# Fitting an antibody to a pentapeptide repeat protein

A lone phenylalanine stands out in a patch of loops rich in arginine and aspartate. This is the site on our target, a pentapeptide repeat-containing protein from an unclassified Microcoleus, of which the sequence here may be one domain. The binder is an antibody Fv. All structures and outcomes are computed rather than measured, so read every effect on binding as a prediction.

Target: MSTLTLASTDLSGSVLIGARISNSNFRKANLTNTNLDGADLRFSDLRDANLSNANLRNANMDGASLDRASMAGTTMSDGRKNQ

Starting design: VH: DVQLQESGPSLVKPSQTLSLTCSVTGDSNSIKVWSWIRKFPGNRLEYMGYVTHRGYTGYNPSLKSRISITRDTSKNQYYLDLNSVTTEDTATYYCANYGGVYWGQGTLVTVSA VL: DIVLTQSPATLSVTPGNSVSLSCRASQSIDDKLHWYQQKSHESPRLLIKYASTLLSGIPSRFSGSGSGTDFTLSINSVETEDFGMYFCQQNLEDVLTFGGGTKLEIK

Backbone model:
């Protein structure tokens, strides 16, 4: 498992396709417009993160915390676009 | 709502494998990670491990050589196998979702000759 | 290898009085500490998640505080239904661990 501390960081527009970022701290991170296609986000803390317009297609979000995360325009893991 | 129920033997002999089933009913589609926990005589809780709906597992290191947690998503059932039991494995066994909101009622398993 | 130490092991209280239960982590776990209640012959019940967030349906006399290594569960004006075991649980690592528990009993 990968563990990263990225709380409150600006990762907007980043390409994170297939990234191994399980058990990682993204609390309050700016993940707008990121490409997280196929990323492993298991057990990661995404509370208060901004995932607006992010691409989470095929991402594994099992056990992740999403309380108060922003998801407007986000492509969900099944390919559906939120909002 | 979501209901969990443990089932399996109440008495197991030393050196055997303890096998339990967690059956889940109700609207559980949003729950992706399932846990096994046990409570010893003397009221100590031990987290045993989890399985995800995709089949990934994590186990308590003290049990790692003896424990297996599996699932059958078509039956919405989750299984605990604990090999080579001793009397120290006597406990009440619970299944729960990972977030700890939903718990089974618990099943007492006694290990004795 | 995160160890949670709860104190005291037993706390005797007269209903109507307030109490505080301590949980201390062996390393910083940020706010990733949950509190459970377990009464005799019942399954554990989640009271508080992430150190201070009270779950829906839990009476407001329960509250939690702390971060890092030192955490407190407070019960303002204990009621007879509150007696039982209280456990803290860390959620920093994917394989969770529980503290040893505090027994809250009538004085």
């Amino acid at each position: 498992m990968s563990t990263l501390t990225l709380a409150s960081t600006d990762l907007s527009g980043s390409v994170l396709i297939g990234a191994r970022i399980s058990n990682s701290n993204f609390r309050k991170a700016n993940l707008t417009n990121t490409n997280l296609d196929g990323a492993d986000l298991r057990f990661s803390d995404l509370r208060d993160a901004n995932l607006s317009n992010a691409n989470l297609r095929n991402a594994n979000m099992d056990g992740a915390s999403l309380d108060r995360a922003s998801m407007a325009g986000t492509t969900m893991s099944d390919g559906r676009k939120n909002q | 709502d979501v209901q969990l129920q443990e089932s399996g033997p109440s008495l197991v002999k030393p050196s055997q494998t303890l096998s339990l089933t967690c059956s889940v009913t109700g609207d559980s589609n949003s729950i992706k990670v399932w846990s096994w926990i046990r409570k010893f005589p003397g009221n100590r809780l031990e987290y045993m491990g989890y399985v995800t709906h995709r089949g990934y597992t994590g186990y308590n290191p003290s049990l790692k050589s003896r424990i297996s947690i599996t699932r059958d998503t078509s039956k919405n059932q989750y299984y605990l196998d604990l090999n080579s039991v001793t009397t120290e494995d006597t406990a009440t066994y619970y299944c729960a979702n990972y977030g700890g909101v939903y718990w089974g009622q618990g099943t007492l398993v006694t290990v004795s000759a | 290898d995160i160890v949670l130490t709860q104190s005291p092991a037993t706390l005797s209280v007269t209903p109507g009085n307030s109490v505080s239960l301590s949980c201390r982590a062996s390393q910083s776990i940020d706010d990733k500490l949950h509190w459970y209640q377990q009464k005799s012959h019942e399954s554990p019940r989640l009271l508080i998640k992430y150190a201070s967030t009270l779950l829906s349906g839990i009476p407001s006399r329960f509250s939690g505080s702390g971060s890092g290594t030192d955490f407190t569960l407070s019960i303002n004006s204990v009621e007879t239904e509150d007696f039982g075991m209280y456990f803290c649980q860390q959620n920093l690592e994917d394989v969770l661990t529980f503290g040893g528990g505090t027994k809250l009993e009538i004085k």

Numbering is sequential along each chain. In the starting model, heavy-chain Val33, Tyr50 and Tyr98 and light-chain Asp94 gather around target Phe43, while the light chain pairs with nearby charges. Each trial mutates the parent, meaning the best design so far.

## 1. Heavy-chain Tyr50 and Tyr56

Problem: What happens on mutating heavy-chain tyrosine 50 to threonine and tyrosine 56 to phenylalanine, both in CDR-H2?

Solution: The result is a large predicted loss. In the parent, Tyr50 rests against target Phe43 and Tyr56 against target Arg42. The variant cannot be placed reliably, so its contacts are unknown. Threonine may be too small to replace a ring beside Phe43, but the missing hydroxyl at position 56 could also matter. The parent stays.

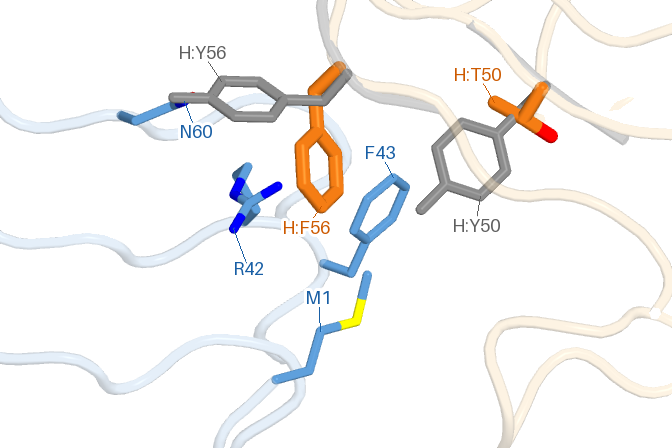
Heavy-chain tyrosine 50 to threonine and tyrosine 56 to phenylalanine, overlaid on the parent's pose, with old side chains gray, new ones orange and target residues, including Arg42 and Phe43, blue. These views use one predicted model apiece and draw its polar contacts as dashes; the text goes by what most predictions agree on, which may be fewer bonds.

## 2. Heavy-chain His53 and light-chain Asp31

Problem: What follows from changing heavy-chain histidine 53 to tyrosine in CDR-H2 and light-chain aspartate 31 to asparagine in CDR-L1?

Solution: This pair is predicted to be very harmful and is dropped. His53 hydrogen-bonds to target Asp62, and Asp31 forms salt bridges with target Arg27 and Arg47. Asparagine keeps aspartate's shape without its charge, which plausibly costs that attraction, though no dependable pose emerges to show it.

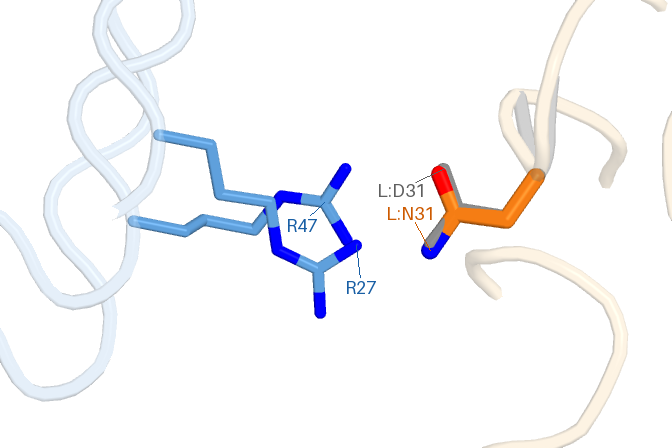
Light-chain aspartate 31 to asparagine, overlaid on the parent's pose beside target Arg27 and Arg47.

## 3. Heavy-chain Tyr50 and light-chain Asp31

Problem: How does the design respond to heavy-chain tyrosine 50 to tryptophan with light-chain aspartate 31 to tyrosine?

Solution: The mutations are predicted to impair binding severely, so the parent stands. The new contacts are uncertain. Tryptophan may crowd target Phe43, where tyrosine fits, and a neutral ring at light-chain position 31 cannot make the salt bridges to target Arg27 and Arg47.

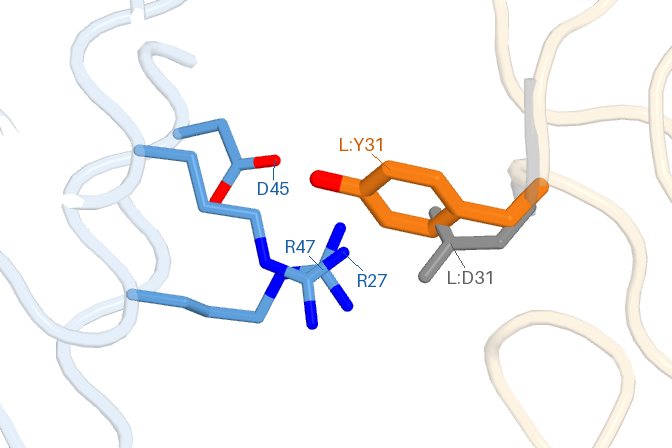
Light-chain aspartate 31 to tyrosine, overlaid on the parent's pose near target Arg27, Asp45 and Arg47.

## 4. Heavy-chain Val33 and light-chain Asp31

Problem: What if light-chain aspartate 31 to tyrosine comes instead with heavy-chain valine 33 to alanine, in CDR-H1?

Solution: Again the predicted loss is large, and neither mutation is kept. Val33 touches target Phe43 and Asp62, and alanine offers them less surface. With no trustworthy pose to inspect, suspicion falls on the recurring removal of Asp31, although it has not been changed alone.

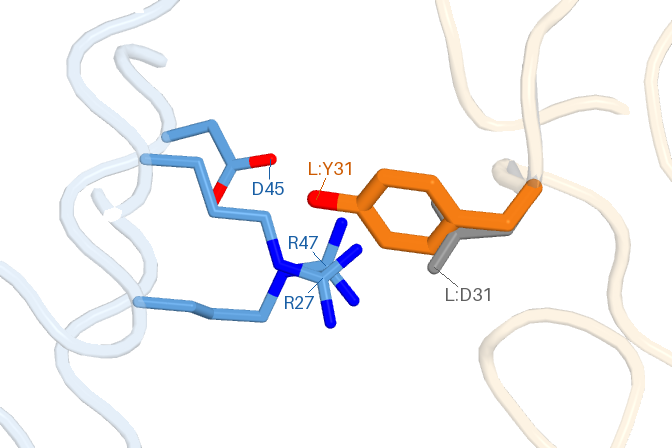
Target Arg27, Asp45 and Arg47 around light-chain aspartate 31 to tyrosine, shown in the parent's pose.

## 5. Heavy-chain His53 and Tyr56

Problem: What is the effect of heavy-chain histidine 53 to serine and tyrosine 56 to glutamate?

Solution: Together they are predicted to improve binding, and the variant becomes the parent. Serine's small hydroxyl preserves the hydrogen bond to target Asp62. Glutamate lies against target Arg42, as tyrosine does, and adds a salt bridge to it. It also brings a negative charge close to Asp62, a likely cost that the pair apparently outweighs.

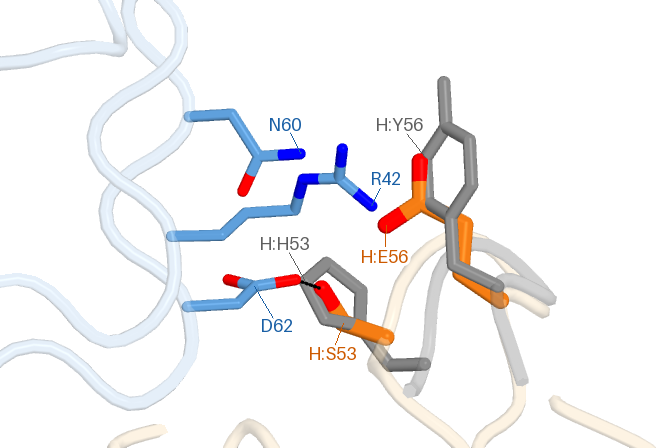
Heavy-chain histidine 53 to serine and tyrosine 56 to glutamate, with target Arg42, Asn60 and Asp62.

## 6. Light-chain Asn91 and Asp94

Problem: In CDR-L3, what comes of light-chain asparagine 91 to glycine and aspartate 94 to tryptophan?

Solution: A large predicted loss rules the pair out. Asp94 sits against target Phe43, Asn91 has no lasting target contact, and the variant finds no convincing placement. Tryptophan could be too bulky here, or glycine could loosen the loop.

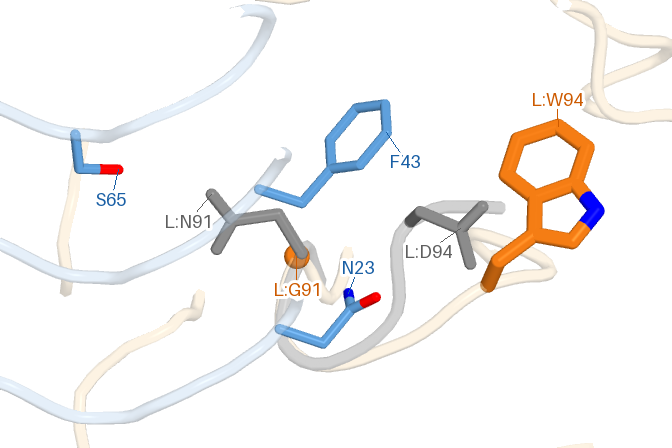
Light-chain asparagine 91 to glycine and aspartate 94 to tryptophan, overlaid on the parent's pose with target Asn23, Phe43 and Ser65.

## 7. Heavy-chain Lys32 and Arg54, light-chain Asp94

Problem: How do heavy-chain lysine 32 to phenylalanine (CDR-H1), heavy-chain arginine 54 to lysine (CDR-H2) and light-chain aspartate 94 to proline fare together?

Solution: They are predicted to be strongly harmful and are discarded. In the parent, these positions touch target Asp62, Asn60 and Phe43, respectively; in the variant, their contacts are unresolved. Phenylalanine removes a positive charge beside an acid, lysine lacks arginine's broad tip, and proline constrains the backbone. Any of these could contribute.

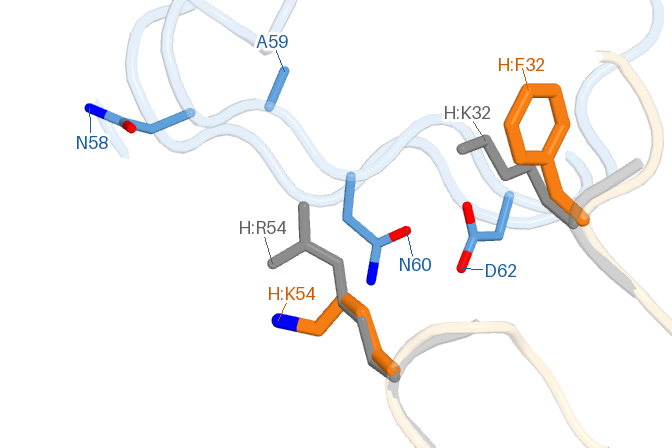
Heavy-chain lysine 32 to phenylalanine and arginine 54 to lysine, overlaid on the parent's pose near target Asn58, Ala59, Asn60 and Asp62.

## 8. Heavy-chain Lys32 and light-chain Tyr50

Problem: What about heavy-chain lysine 32 to isoleucine with light-chain tyrosine 50 to phenylalanine, in CDR-L2?

Solution: Predicted binding is greatly impaired, leaving the parent in place. Light-chain Tyr50 leans on target Arg47 and hydrogen-bonds to target Ser65, a bond phenylalanine cannot make. Isoleucine removes the charge next to target Asp62. Without a reliable model of the complex, both explanations remain tentative.

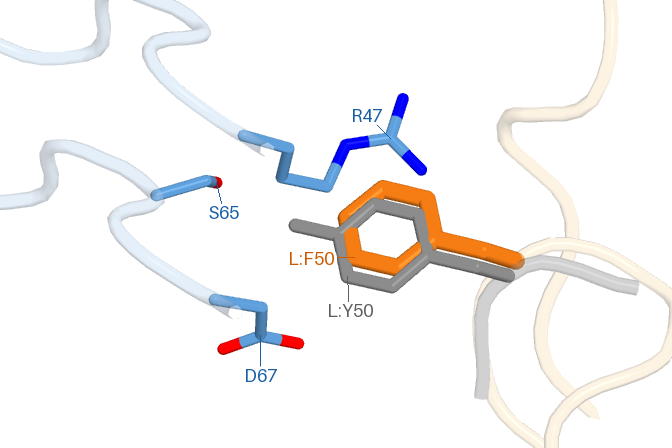
Light-chain tyrosine 50 to phenylalanine, overlaid on the parent's pose with target Arg47, Ser65 and Asp67.

## 9. Heavy-chain Glu56 and light-chain Leu96

Problem: Where do heavy-chain glutamate 56 to phenylalanine and light-chain leucine 96 to histidine, in CDR-L3, take the design?

Solution: They bring a steep predicted loss and are not retained. The variant's placement is uncertain, but phenylalanine cannot keep the salt bridge to target Arg42. Leu96 makes no consistent target contact, so polar histidine might instead disturb the antibody's own packing.

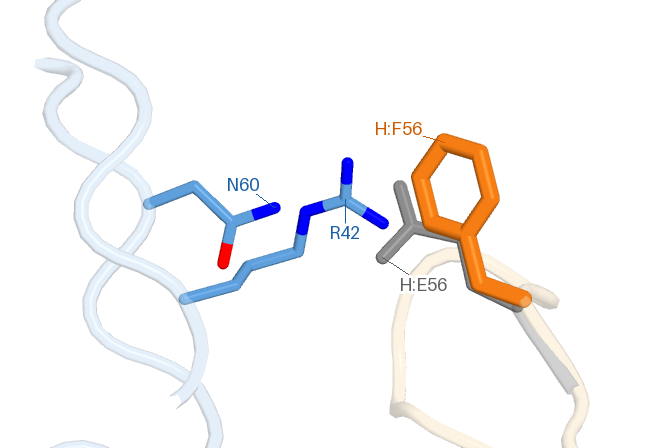
Heavy-chain glutamate 56 to phenylalanine, with target Arg42 and Asn60.

## 10. Heavy-chain Ile31 and Thr52, light-chain Tyr50

Problem: What results from heavy-chain isoleucine 31 to methionine (CDR-H1), heavy-chain threonine 52 to glycine (CDR-H2) and light-chain tyrosine 50 to tryptophan?

Solution: The set is predicted to be helpful, and all three enter the parent. Tryptophan gives up the hydrogen bond to target Ser65 but spreads its larger ring over both Ser65 and Arg47, so that bond appears dispensable in this setting. Heavy-chain position 31 has no stable contact before or after.

Gly52 only grazes target Asp62, which threonine presses against, and heavy-chain Lys32 loses its contact there. Meanwhile, heavy-chain Ser53 gains a backbone hydrogen bond to Asp62, heavy-chain Arg54 bonds to the backbone of target Asn58, and heavy-chain Tyr98 reaches target Gly63. Glycine may let the loop settle closer, but no single mutation can take the credit.

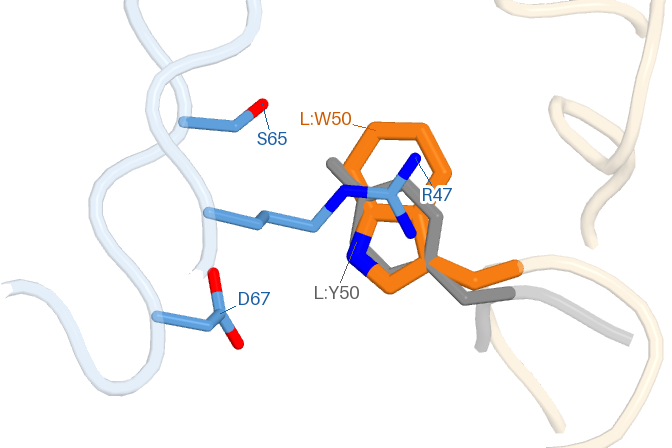
Light-chain tyrosine 50 to tryptophan, with target Arg47, Ser65 and Asp67.

## 11. Heavy-chain Asn29 and light-chain Thr53

Problem: What do heavy-chain asparagine 29 to isoleucine (CDR-H1) and light-chain threonine 53 to aspartate (CDR-L2) do?

Solution: They give a predicted gain and are carried forward. Neither original residue steadily engages the target, nor does Ile29, but Asp53 forms a salt bridge with target Arg68. Light-chain Trp50 also gains a hydrogen bond to target Asp67, while light-chain Lys32 loses its packing against target Asp45 but keeps their salt bridge. The new charge pair is a plausible cause, though it is not tested alone.

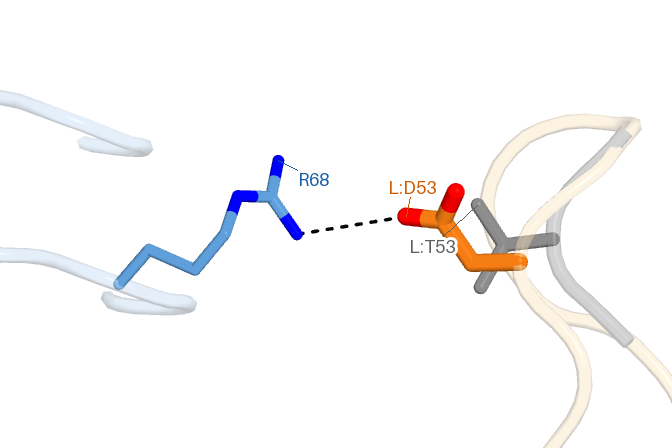
Light-chain threonine 53 to aspartate, with target Arg68.

## 12. Heavy-chain Tyr98 and light-chain Asp53

Problem: What happens with heavy-chain tyrosine 98 to asparagine, in CDR-H3, and light-chain aspartate 53 to asparagine?

Solution: These mutations are predicted to impair binding sharply, and the parent is kept. Tyr98 covers target Phe43 and Gly63, whereas the shorter asparagine holds no steady contact. Neutral Asn53 merely brushes target Arg68, without a salt bridge. The antibody shifts, and light-chain Trp50 loses its bond to target Asp67. Lost packing and lost charge may both contribute.

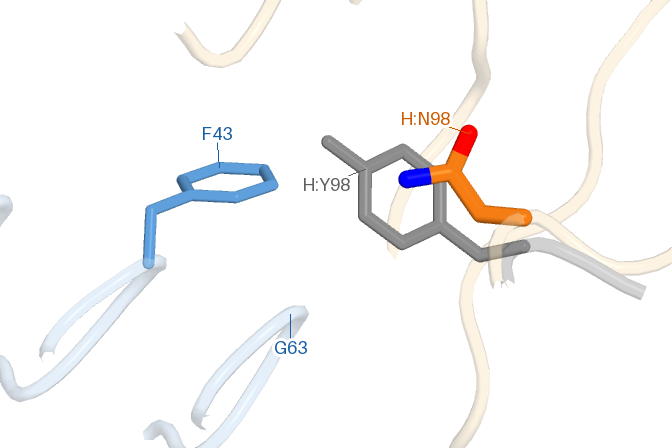
Heavy-chain tyrosine 98 to asparagine, with target Phe43 and Gly63.

## 13. Light-chain Asp31 and Lys49

Problem: How does light-chain aspartate 31 to asparagine fare alongside lysine 49 to leucine, in the same chain's framework?

Solution: The combination is predicted to be very harmful and is set aside. Asp31 pairs with target Arg27 and Arg47, and Lys49 with target Asp67. Neutral replacements cannot form these salt bridges, which may explain why no credible pose is found.

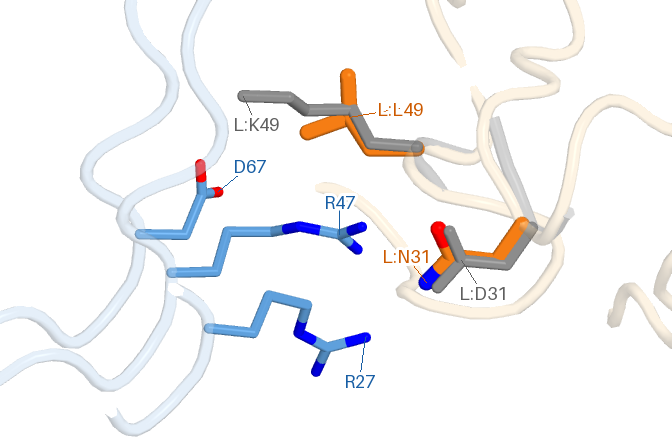
Light-chain aspartate 31 to asparagine and lysine 49 to leucine, overlaid on the parent's pose with target Arg27, Arg47 and Asp67.

## 14. Heavy-chain Gly99 and light-chain Asp94

Problem: What follows from heavy-chain glycine 99 to aspartate, in CDR-H3, and light-chain aspartate 94 to glutamate?

Solution: A predicted gain makes this variant the parent. Glutamate keeps the charge and the contact with target Phe43, and adds a hydrogen bond to target Asn23, probably through its longer reach. Heavy-chain position 99 has no persistent target contact either way, so contacts do not explain any part it plays.

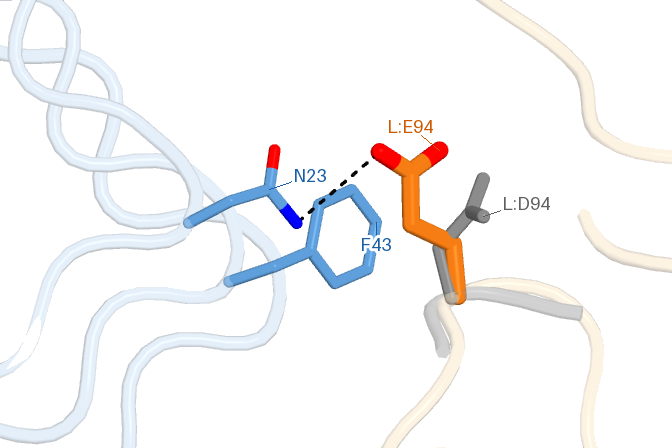
Light-chain aspartate 94 to glutamate, with target Asn23 and Phe43.

## 15. Light-chain Asp31 and Lys32

Problem: In CDR-L1, what is the effect of light-chain aspartate 31 to glutamate and lysine 32 to tyrosine?

Solution: The predicted loss is large, and both are rejected. Glu31 still bridges target Arg27 and Arg47, but its charge now approaches target Asp45. Tyr32 touches and hydrogen-bonds to Asp45 in place of lysine's salt bridge. The acids may therefore repel, with no lysine to offset them. Farther away, target Asp67 loses its salt bridge with light-chain Lys49 and its hydrogen bond with light-chain Trp50.

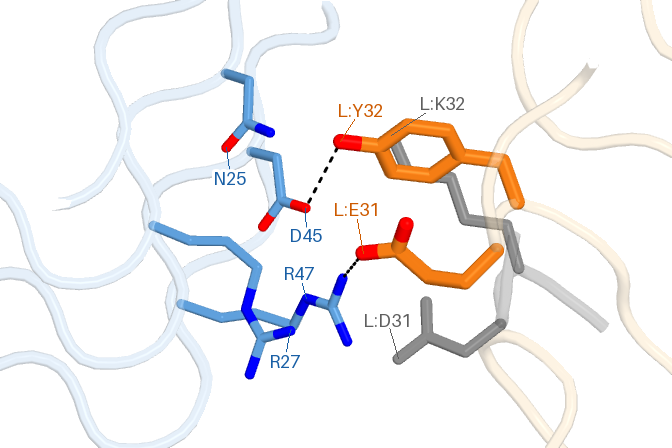
Light-chain aspartate 31 to glutamate and lysine 32 to tyrosine, with target Asn25, Arg27, Asp45 and Arg47.

## The resulting design

The best design comes from trial 14 and shows a large predicted gain over the start. It combines the mutations of trials 5, 10, 11 and 14.

Final design: VH: DVQLQESGPSLVKPSQTLSLTCSVTGDSISMKVWSWIRKFPGNRLEYMGYVGSRGETGYNPSLKSRISITRDTSKNQYYLDLNSVTTEDTATYYCANYDGVYWGQGTLVTVSA VL: DIVLTQSPATLSVTPGNSVSLSCRASQSIDDKLHWYQQKSHESPRLLIKWASDLLSGIPSRFSGSGSGTDFTLSINSVETEDFGMYFCQQNLEEVLTFGGGTKLEIK

In its confidently modelled interface, heavy-chain Met31 now touches target Ser77. Heavy-chain Glu56 remains near target Asp62 but no longer shows the salt bridge to target Arg42, so that pairing is uncertain.

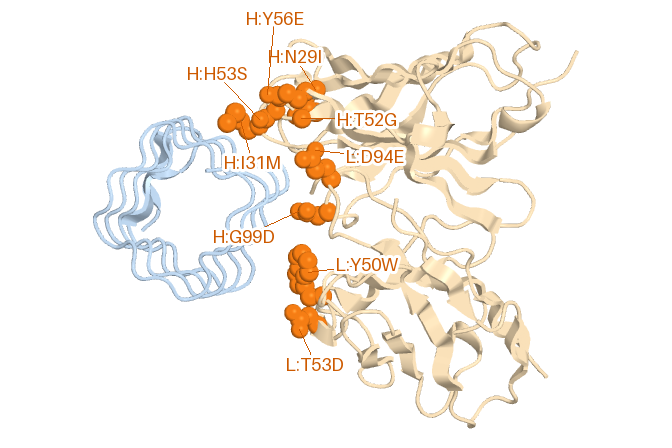
The whole final complex, with the target pale blue, the binder pale orange and side chains that differ from the start as orange spheres.

## What this target wants

The predictions favor a light chain that matches the target's charges: Asp31 for target Arg27 and Arg47, Asp53 for target Arg68, Lys32 for target Asp45, and Lys49 for target Asp67. They also favor a broad ring, light-chain Trp50, across target Arg47, Ser65 and Asp67.

Around target Phe43, the models prefer the aromatic heavy-chain Tyr50 and Tyr98, with light-chain Glu94 reaching on to target Asn23. Beside target Asp62, they favor the small heavy-chain Gly52 and hydrogen-bonding Ser53, while heavy-chain Arg54 bonds to the target backbone at Asn58 and Ala59.

Because mutations always come in groups, single-position lessons are inferences. Still, the predictions argue against neutralizing the paired charges, shrinking or enlarging the rings around target Phe43, and pushing an acid toward target Asp45 while removing its lysine partner.